The target is cyanophycinase from Paraburkholderia, possibly a single domain of it: MARDDSLGSVDGVFLIGSDPARLSETLSATPIAQQIIRRNAKGMPVAGVSAGAAFLPRQMIAAGKSGTTPRADIVELAPGLCLIDKLVIDQHFRHQDRLGRMLMALTYNPDAIGIGLDEDTAAFIGPDQKLQVMGTGGITVVDTSQLQHSAIHPDRRHAPVSMIGLHLDILVEGNVYDMSAHLASIGH

The starting design is a 66-residue minibinder: MSEEELDNIELKVRLLIDDPEDLEVILYGLYSKKQAKNFFKLAKEVVEKLKSGEIKPGEVIDKKVK

Structure prediction before any mutation:
């Protein structure tokens, strides 16, 4: 039997939601969040679904506008669960054209890899730092680690941000991304 | 928990948040593709039950999550 104020004796956790700001306010840095992190470190699986997937990293995209063009004012970040490091995750990615806000989130988190999730698609992230794609949609991987140039105009936040040297991979069912090598492969 | 234990027991799973929109999933803390596929199938079932009202946000699902 489970208690309302604790995680309890469960075999896994589903973090499901539609409102990233509410997830951050409700769960970030709470006792339940710490229990999830500790139990995951001991082998308890966690599935983040929709906004719950976006919430898993240290920083999450809490709000933002659609559009391909990166602009300083199109993204709002908030604390995430801190379950996963060095990632930024976004949902509804290609359907709602969210590349611009992903690029800005990565500009503010330059050691991260961007993961854009489509509908009916899962990313399995294993202990070997490899991401495997499952489902009927795609996953966009955005890598800024080789970025040659970017410039933010702090007094013109509506202006487009220049970014040169971006790398993008569009991955589908069966494809693999090696996060430590920054390399995609077809997989088996 | 071992890979075999996850394959052979009914899971007791806790939901911590509100209504789902779509099935965009990150699976973390699993050790094999088989486990991940099983958890993805389970996530689909949970989302469908939430949408139908069979279960409610914030509830703990005790046993028999299939």

All structures here are predicted, and every verdict on binding is computed from them rather than measured.

Q: Leu11, in the binder's first strand, rests against the target's Asp11. How would p.Leu11Tyr change the binder's engagement with the target?

A: It strengthens predicted engagement, and this variant becomes the working design. Tyr11 keeps the old contact and also reaches target Pro45, so the larger ring probably covers surface that leucine leaves bare.

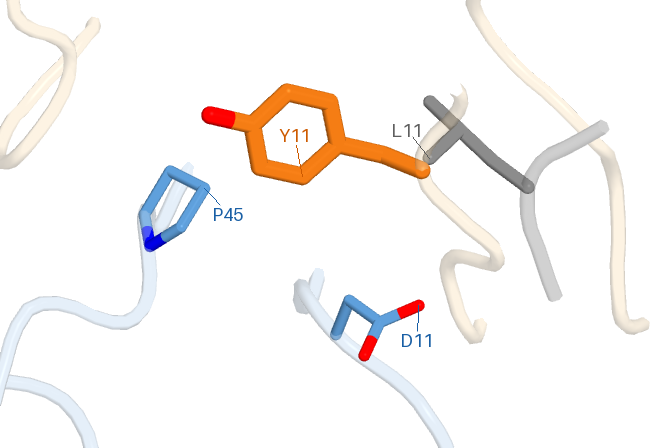
The p.Leu11Tyr mutation, with the old side chain gray, the new one orange, and target Asp11 and Pro45 blue. Dashes in these pictures mark polar contacts in a single prediction; the text follows the consensus of the predictions, so the two can differ.

Q: Ala36, in the binder's second helix, lies against target Phe124 and Met134. Is p.Ala36Asp favourable or unfavourable for binding?

A: Strongly unfavourable in the prediction, so Ala36 stays. The variant cannot be placed reliably on the target, leaving no new contacts to read. A likely cause is the cost of pressing a charged group into a nonpolar patch.

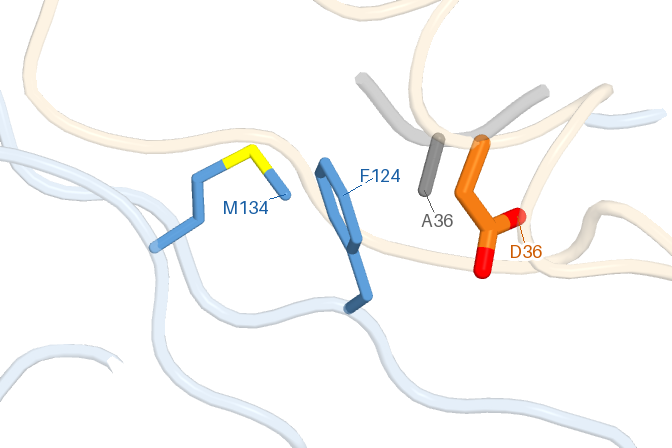
The site of p.Ala36Asp, with target Phe124 and Met134.

Q: Arg14, in the binder's first strand, touches target Val10 and makes backbone hydrogen bonds with target Gly12 and Phe14. Would the p.Arg14Ile variant bind less well than the working design?

A: Yes, it is predicted to bind less well, and Arg14 is kept. Ile14 meets target Leu7, Val13 and Leu15 and still bonds to Phe14, but no longer to Gly12. Binder Lys12 also loses its hydrogen bonds to target Asp11, which now pairs with binder Glu10. The new nonpolar contacts apparently do not repay the disturbed strand pairing.

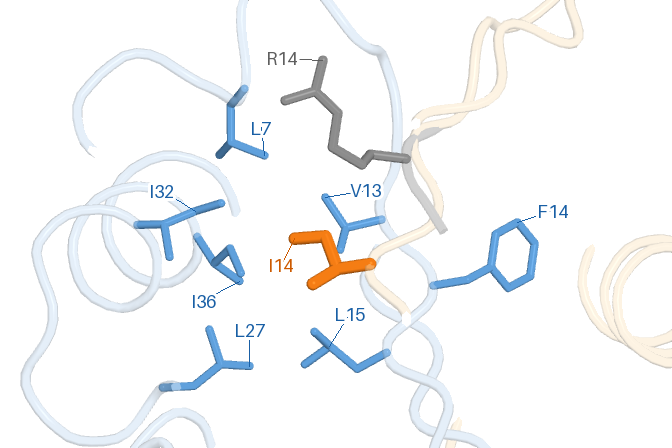
The p.Arg14Ile mutation, with the old binder laid onto the new pose, among target Leu7, Val13, Phe14 and Leu15.

Q: Ala43, in the binder's second helix, only grazes target Phe14 and Val49. Does p.Ala43Pro strengthen binding?

A: No, predicted binding gets far weaker, and Ala43 remains. No dependable bound arrangement emerges. Proline lacks the amide hydrogen that a helix needs, so it probably distorts this part of the binding face.

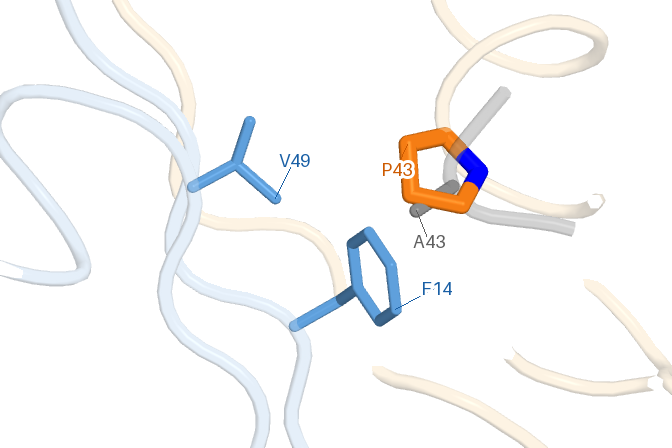
The site of p.Ala43Pro, beside target Phe14 and Val49.

Q: Asp18, in the loop between the binder's strands, forms a salt bridge with target Arg22, touches target Leu23 and bonds to the backbone of target Ile16. How would you describe the impact of p.Asp18Met on binding?

A: Negligible, by the prediction, so the working design keeps Asp18. Methionine retains the backbone bond and lies against target Leu23 and Thr26. Its nonpolar contact may roughly offset the lost salt bridge.

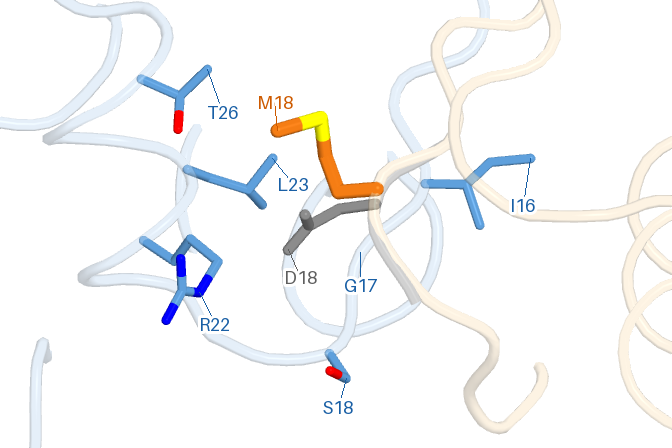
The p.Asp18Met mutation near target Ile16, Arg22, Leu23 and Thr26.

Q: The binder's Val13, in the first strand, sits against target Gly12 and Phe14. What would p.Val13Gln do to engagement with the target?

A: It greatly weakens modelled engagement, and valine stays. Gln13 still touches target Phe14, but binder Lys12 loses a hydrogen bond to target Asp11, and the loop contacts rearrange. Valine is nonpolar and favors strands, which plausibly suits this spot beside an aromatic ring better than a flexible, polar side chain does.

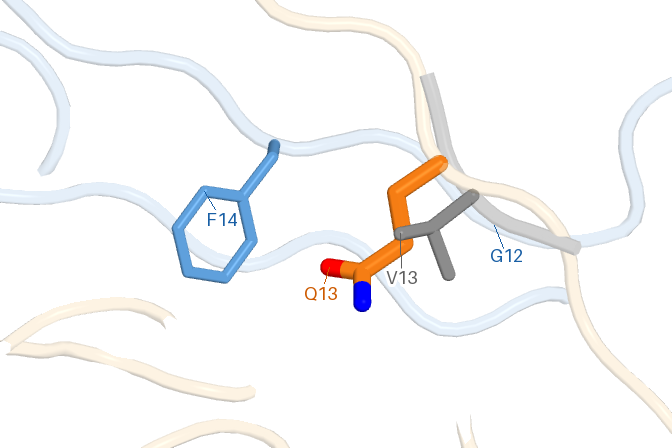
The p.Val13Gln mutation beside target Gly12 and Phe14.

Q: Val25, in the binder's second strand, touches target Val49 and Ala122 while pairing with the backbone of target Thr121 and Ala123. Would you call p.Val25Tyr favourable or unfavourable?

A: Very unfavourable for computed binding, so Val25 is retained. Tyrosine keeps those contacts and adds target Ala47 and Phe124, yet binder Asp18, Asp19 and Glu21 lose packing in the loop. The ring may be too bulky to let the rest of the binder settle. Touching more residues need not mean fitting better.

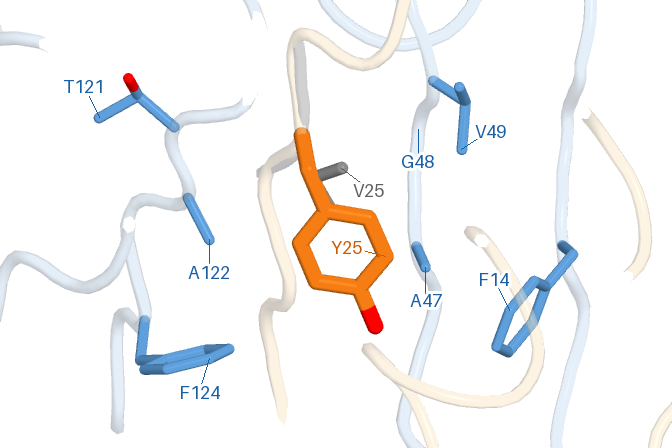
The p.Val25Tyr mutation among target Ala47, Val49, Ala122 and Phe124.

Q: Leu16, in the binder's first strand, contacts target Val13 and Leu15 and pairs with the backbone of target Phe14 and Ile16. Would p.Leu16Phe leave the binder holding less well than the working design?

A: No, it is predicted to bind far better, and Phe16 joins Tyr11 in the working design. The earlier contacts at this position persist, and the ring also reaches target Leu7 and Ile32. It probably fills a hydrophobic pocket more completely, though contacts in the neighbouring binder loop shift too.

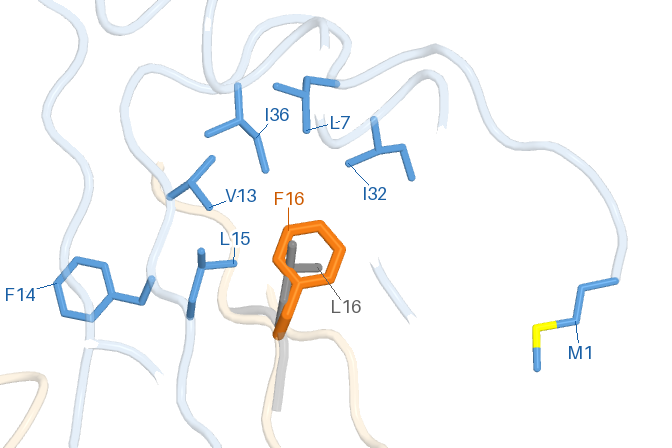
The p.Leu16Phe mutation among target Leu7, Val13, Leu15 and Ile32.

Q: Leu42, in the binder's second helix, leans on target Phe14. Does p.Leu42Ala tighten binding?

A: No, modelled binding gets weaker, and this step is not carried forward. Ala42 still touches target Phe14, but a lone methyl group presumably covers less of the ring.

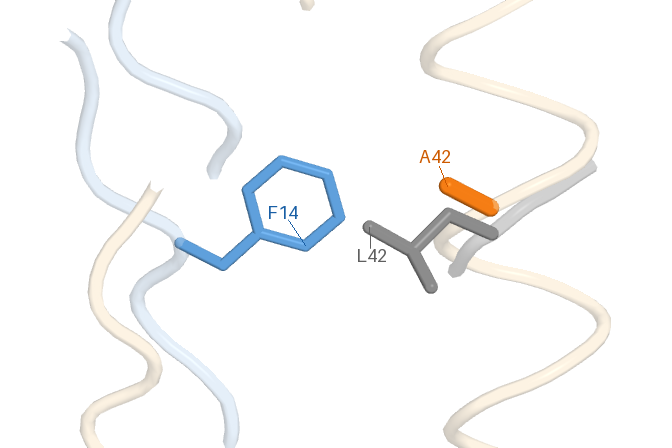
The p.Leu42Ala mutation next to target Phe14.

Q: Tyr31, in the loop after the binder's second strand, contacts target Pro45 and Phe124. What impact would you expect from p.Tyr31Arg?

A: A positive one, according to the prediction, so Arg31 enters the working design. It trades the old contacts for target Pro127. Farther away, binder Glu24 gains contact with target Asp118 and no longer sits close to the like-charged target Glu119. That relief may help, but the local contacts do not clearly explain the gain.

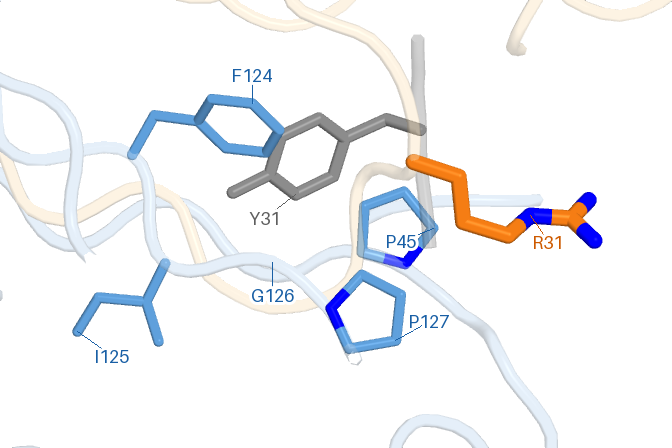
The p.Tyr31Arg mutation with target Pro45, Phe124 and Pro127.

Q: Back in the second helix, binder Leu42 still rests on target Phe14. How would p.Leu42Val alter engagement?

A: It leaves predicted engagement about unchanged, and Leu42 stays. Valine keeps the same contact. Taken with the alanine step, this suggests that a branched nonpolar side chain supplies enough bulk here, whereas a methyl group does not.

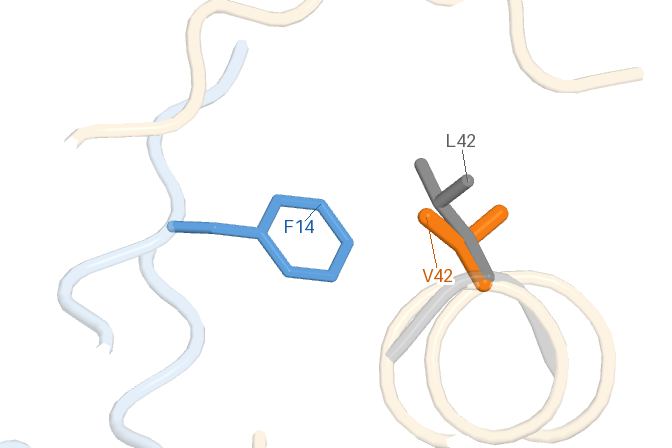
The p.Leu42Val mutation next to target Phe14.

Q: Ile26, in the binder's second strand, nestles among target Ala53, Leu56, Ile89 and Leu117, with a backbone bond to target Gly48. Is p.Ile26Val favourable or unfavourable?

A: Neither; the prediction looks neutral, so Ile26 remains. Valine loses only the contact with target Leu117. The pocket seems to tolerate a slightly shorter side chain with the same branching and chemistry.

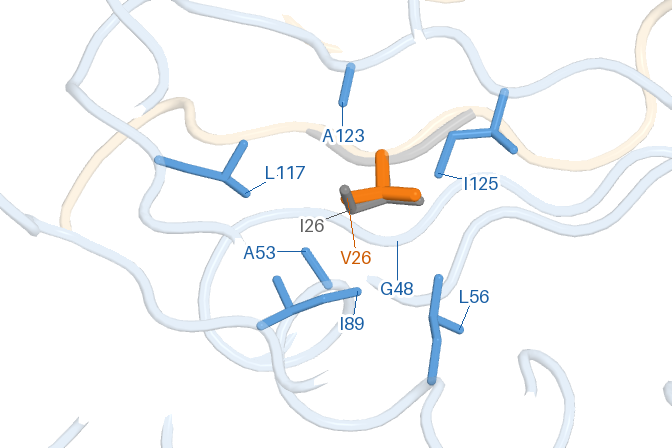
The p.Ile26Val mutation among target Ala53, Leu56, Ile89 and Leu117.

Q: Asp22, in the loop between the binder's strands, hydrogen-bonds to target His92 and lies against the like-charged target Glu119. Would the p.Asp22Glu variant bind less well than the working design?

A: No, it is expected to bind about as well, and Asp22 is kept. Glutamate touches the same residues and remains near the negative charge, but drops the hydrogen bond, which therefore seems to contribute little.

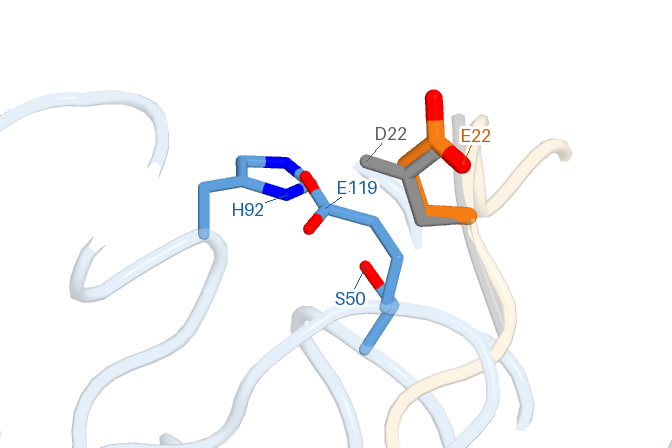
The p.Asp22Glu mutation near target Ser50, His92 and Glu119.

Q: Ile17, at the end of the binder's first strand, makes only glancing contact with target Ile16. Does p.Ile17His strengthen binding?

A: No, computed binding gets much weaker, so Ile17 stays. Histidine also just brushes target Ile16, so direct contact does not explain the drop. However, binder Asp18 loses its contacts with target Gly17 and Ser18, and binder Pro20 leaves target Ile16. Isoleucine may help hold the strand and loop in shape.

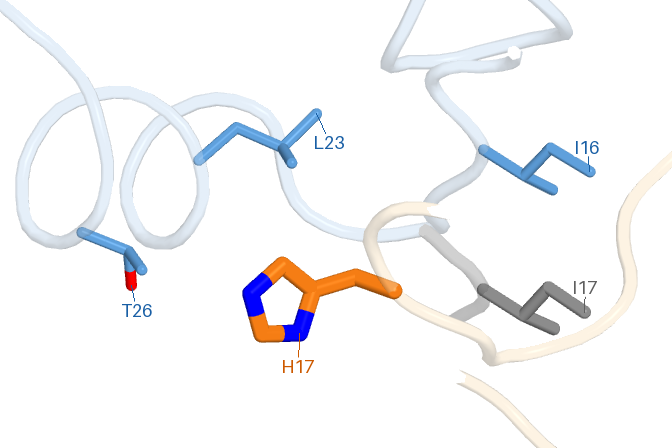
The p.Ile17His mutation with target Ile16, Leu23 and Thr26.

Q: The binder's Leu23 opens the second strand, touching target Asp120 and pairing with the backbone of target Asp120 and Thr121. How would you describe the impact of p.Leu23Ala?

A: Most likely negligible, going by the prediction, and leucine is retained. Alanine loses the packing against target Asp120 but keeps the backbone bonds, which appear to be this position's main contribution.

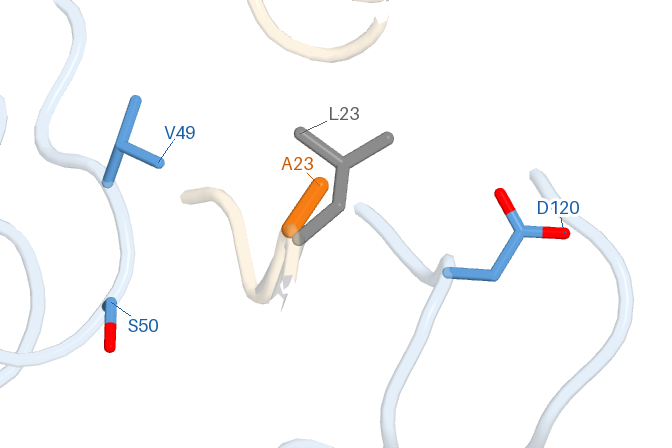
The p.Leu23Ala mutation near target Val49, Ser50 and Asp120.

The best design overall carries p.Leu11Tyr/p.Leu16Phe/p.Tyr31Arg, has a confidently modelled interface and is predicted to bind far better than the start: MSEEELDNIEYKVRLFIDDPEDLEVILYGLRSKKQAKNFFKLAKEVVEKLKSGEIKPGEVIDKKVK

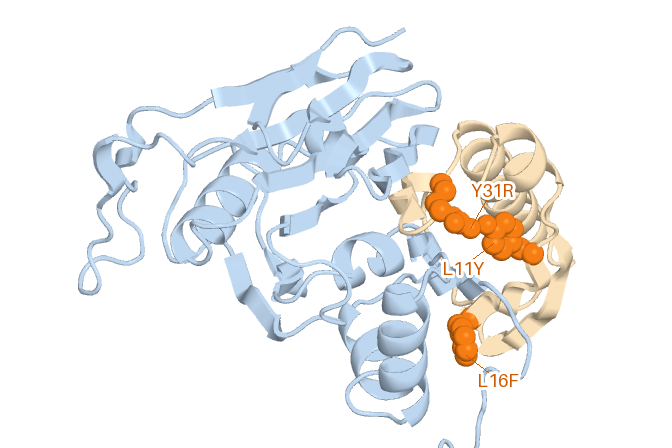
The whole final complex, with the target pale blue, the binder pale orange and the side chains that differ from the start as orange spheres.

What, then, does this target want from a binder? The predictions favor strands that pair with its backbone, the first along target Asp11 to Ile16, and the second between target Val46 to Ser50 and Asp120 to Ile125. On the binder's first strand they favor aromatic rings at positions 11 and, above all, 16, with valine at 13, arginine at 14 and isoleucine at 17. On the second they favor compact nonpolar residues, valine at 25 and isoleucine or valine at 26, followed by arginine in the loop at 31. The binder's second helix does best with alanine at 36 and 43 and leucine or valine at 42.

Binder positions 18, 22 and 23 tolerate the mutations tried. The predictions argue against negative charge at 36, proline at 43, a bulky ring at 25, polar replacements at 13 or 17, isoleucine at 14, and trimming 42 down to alanine.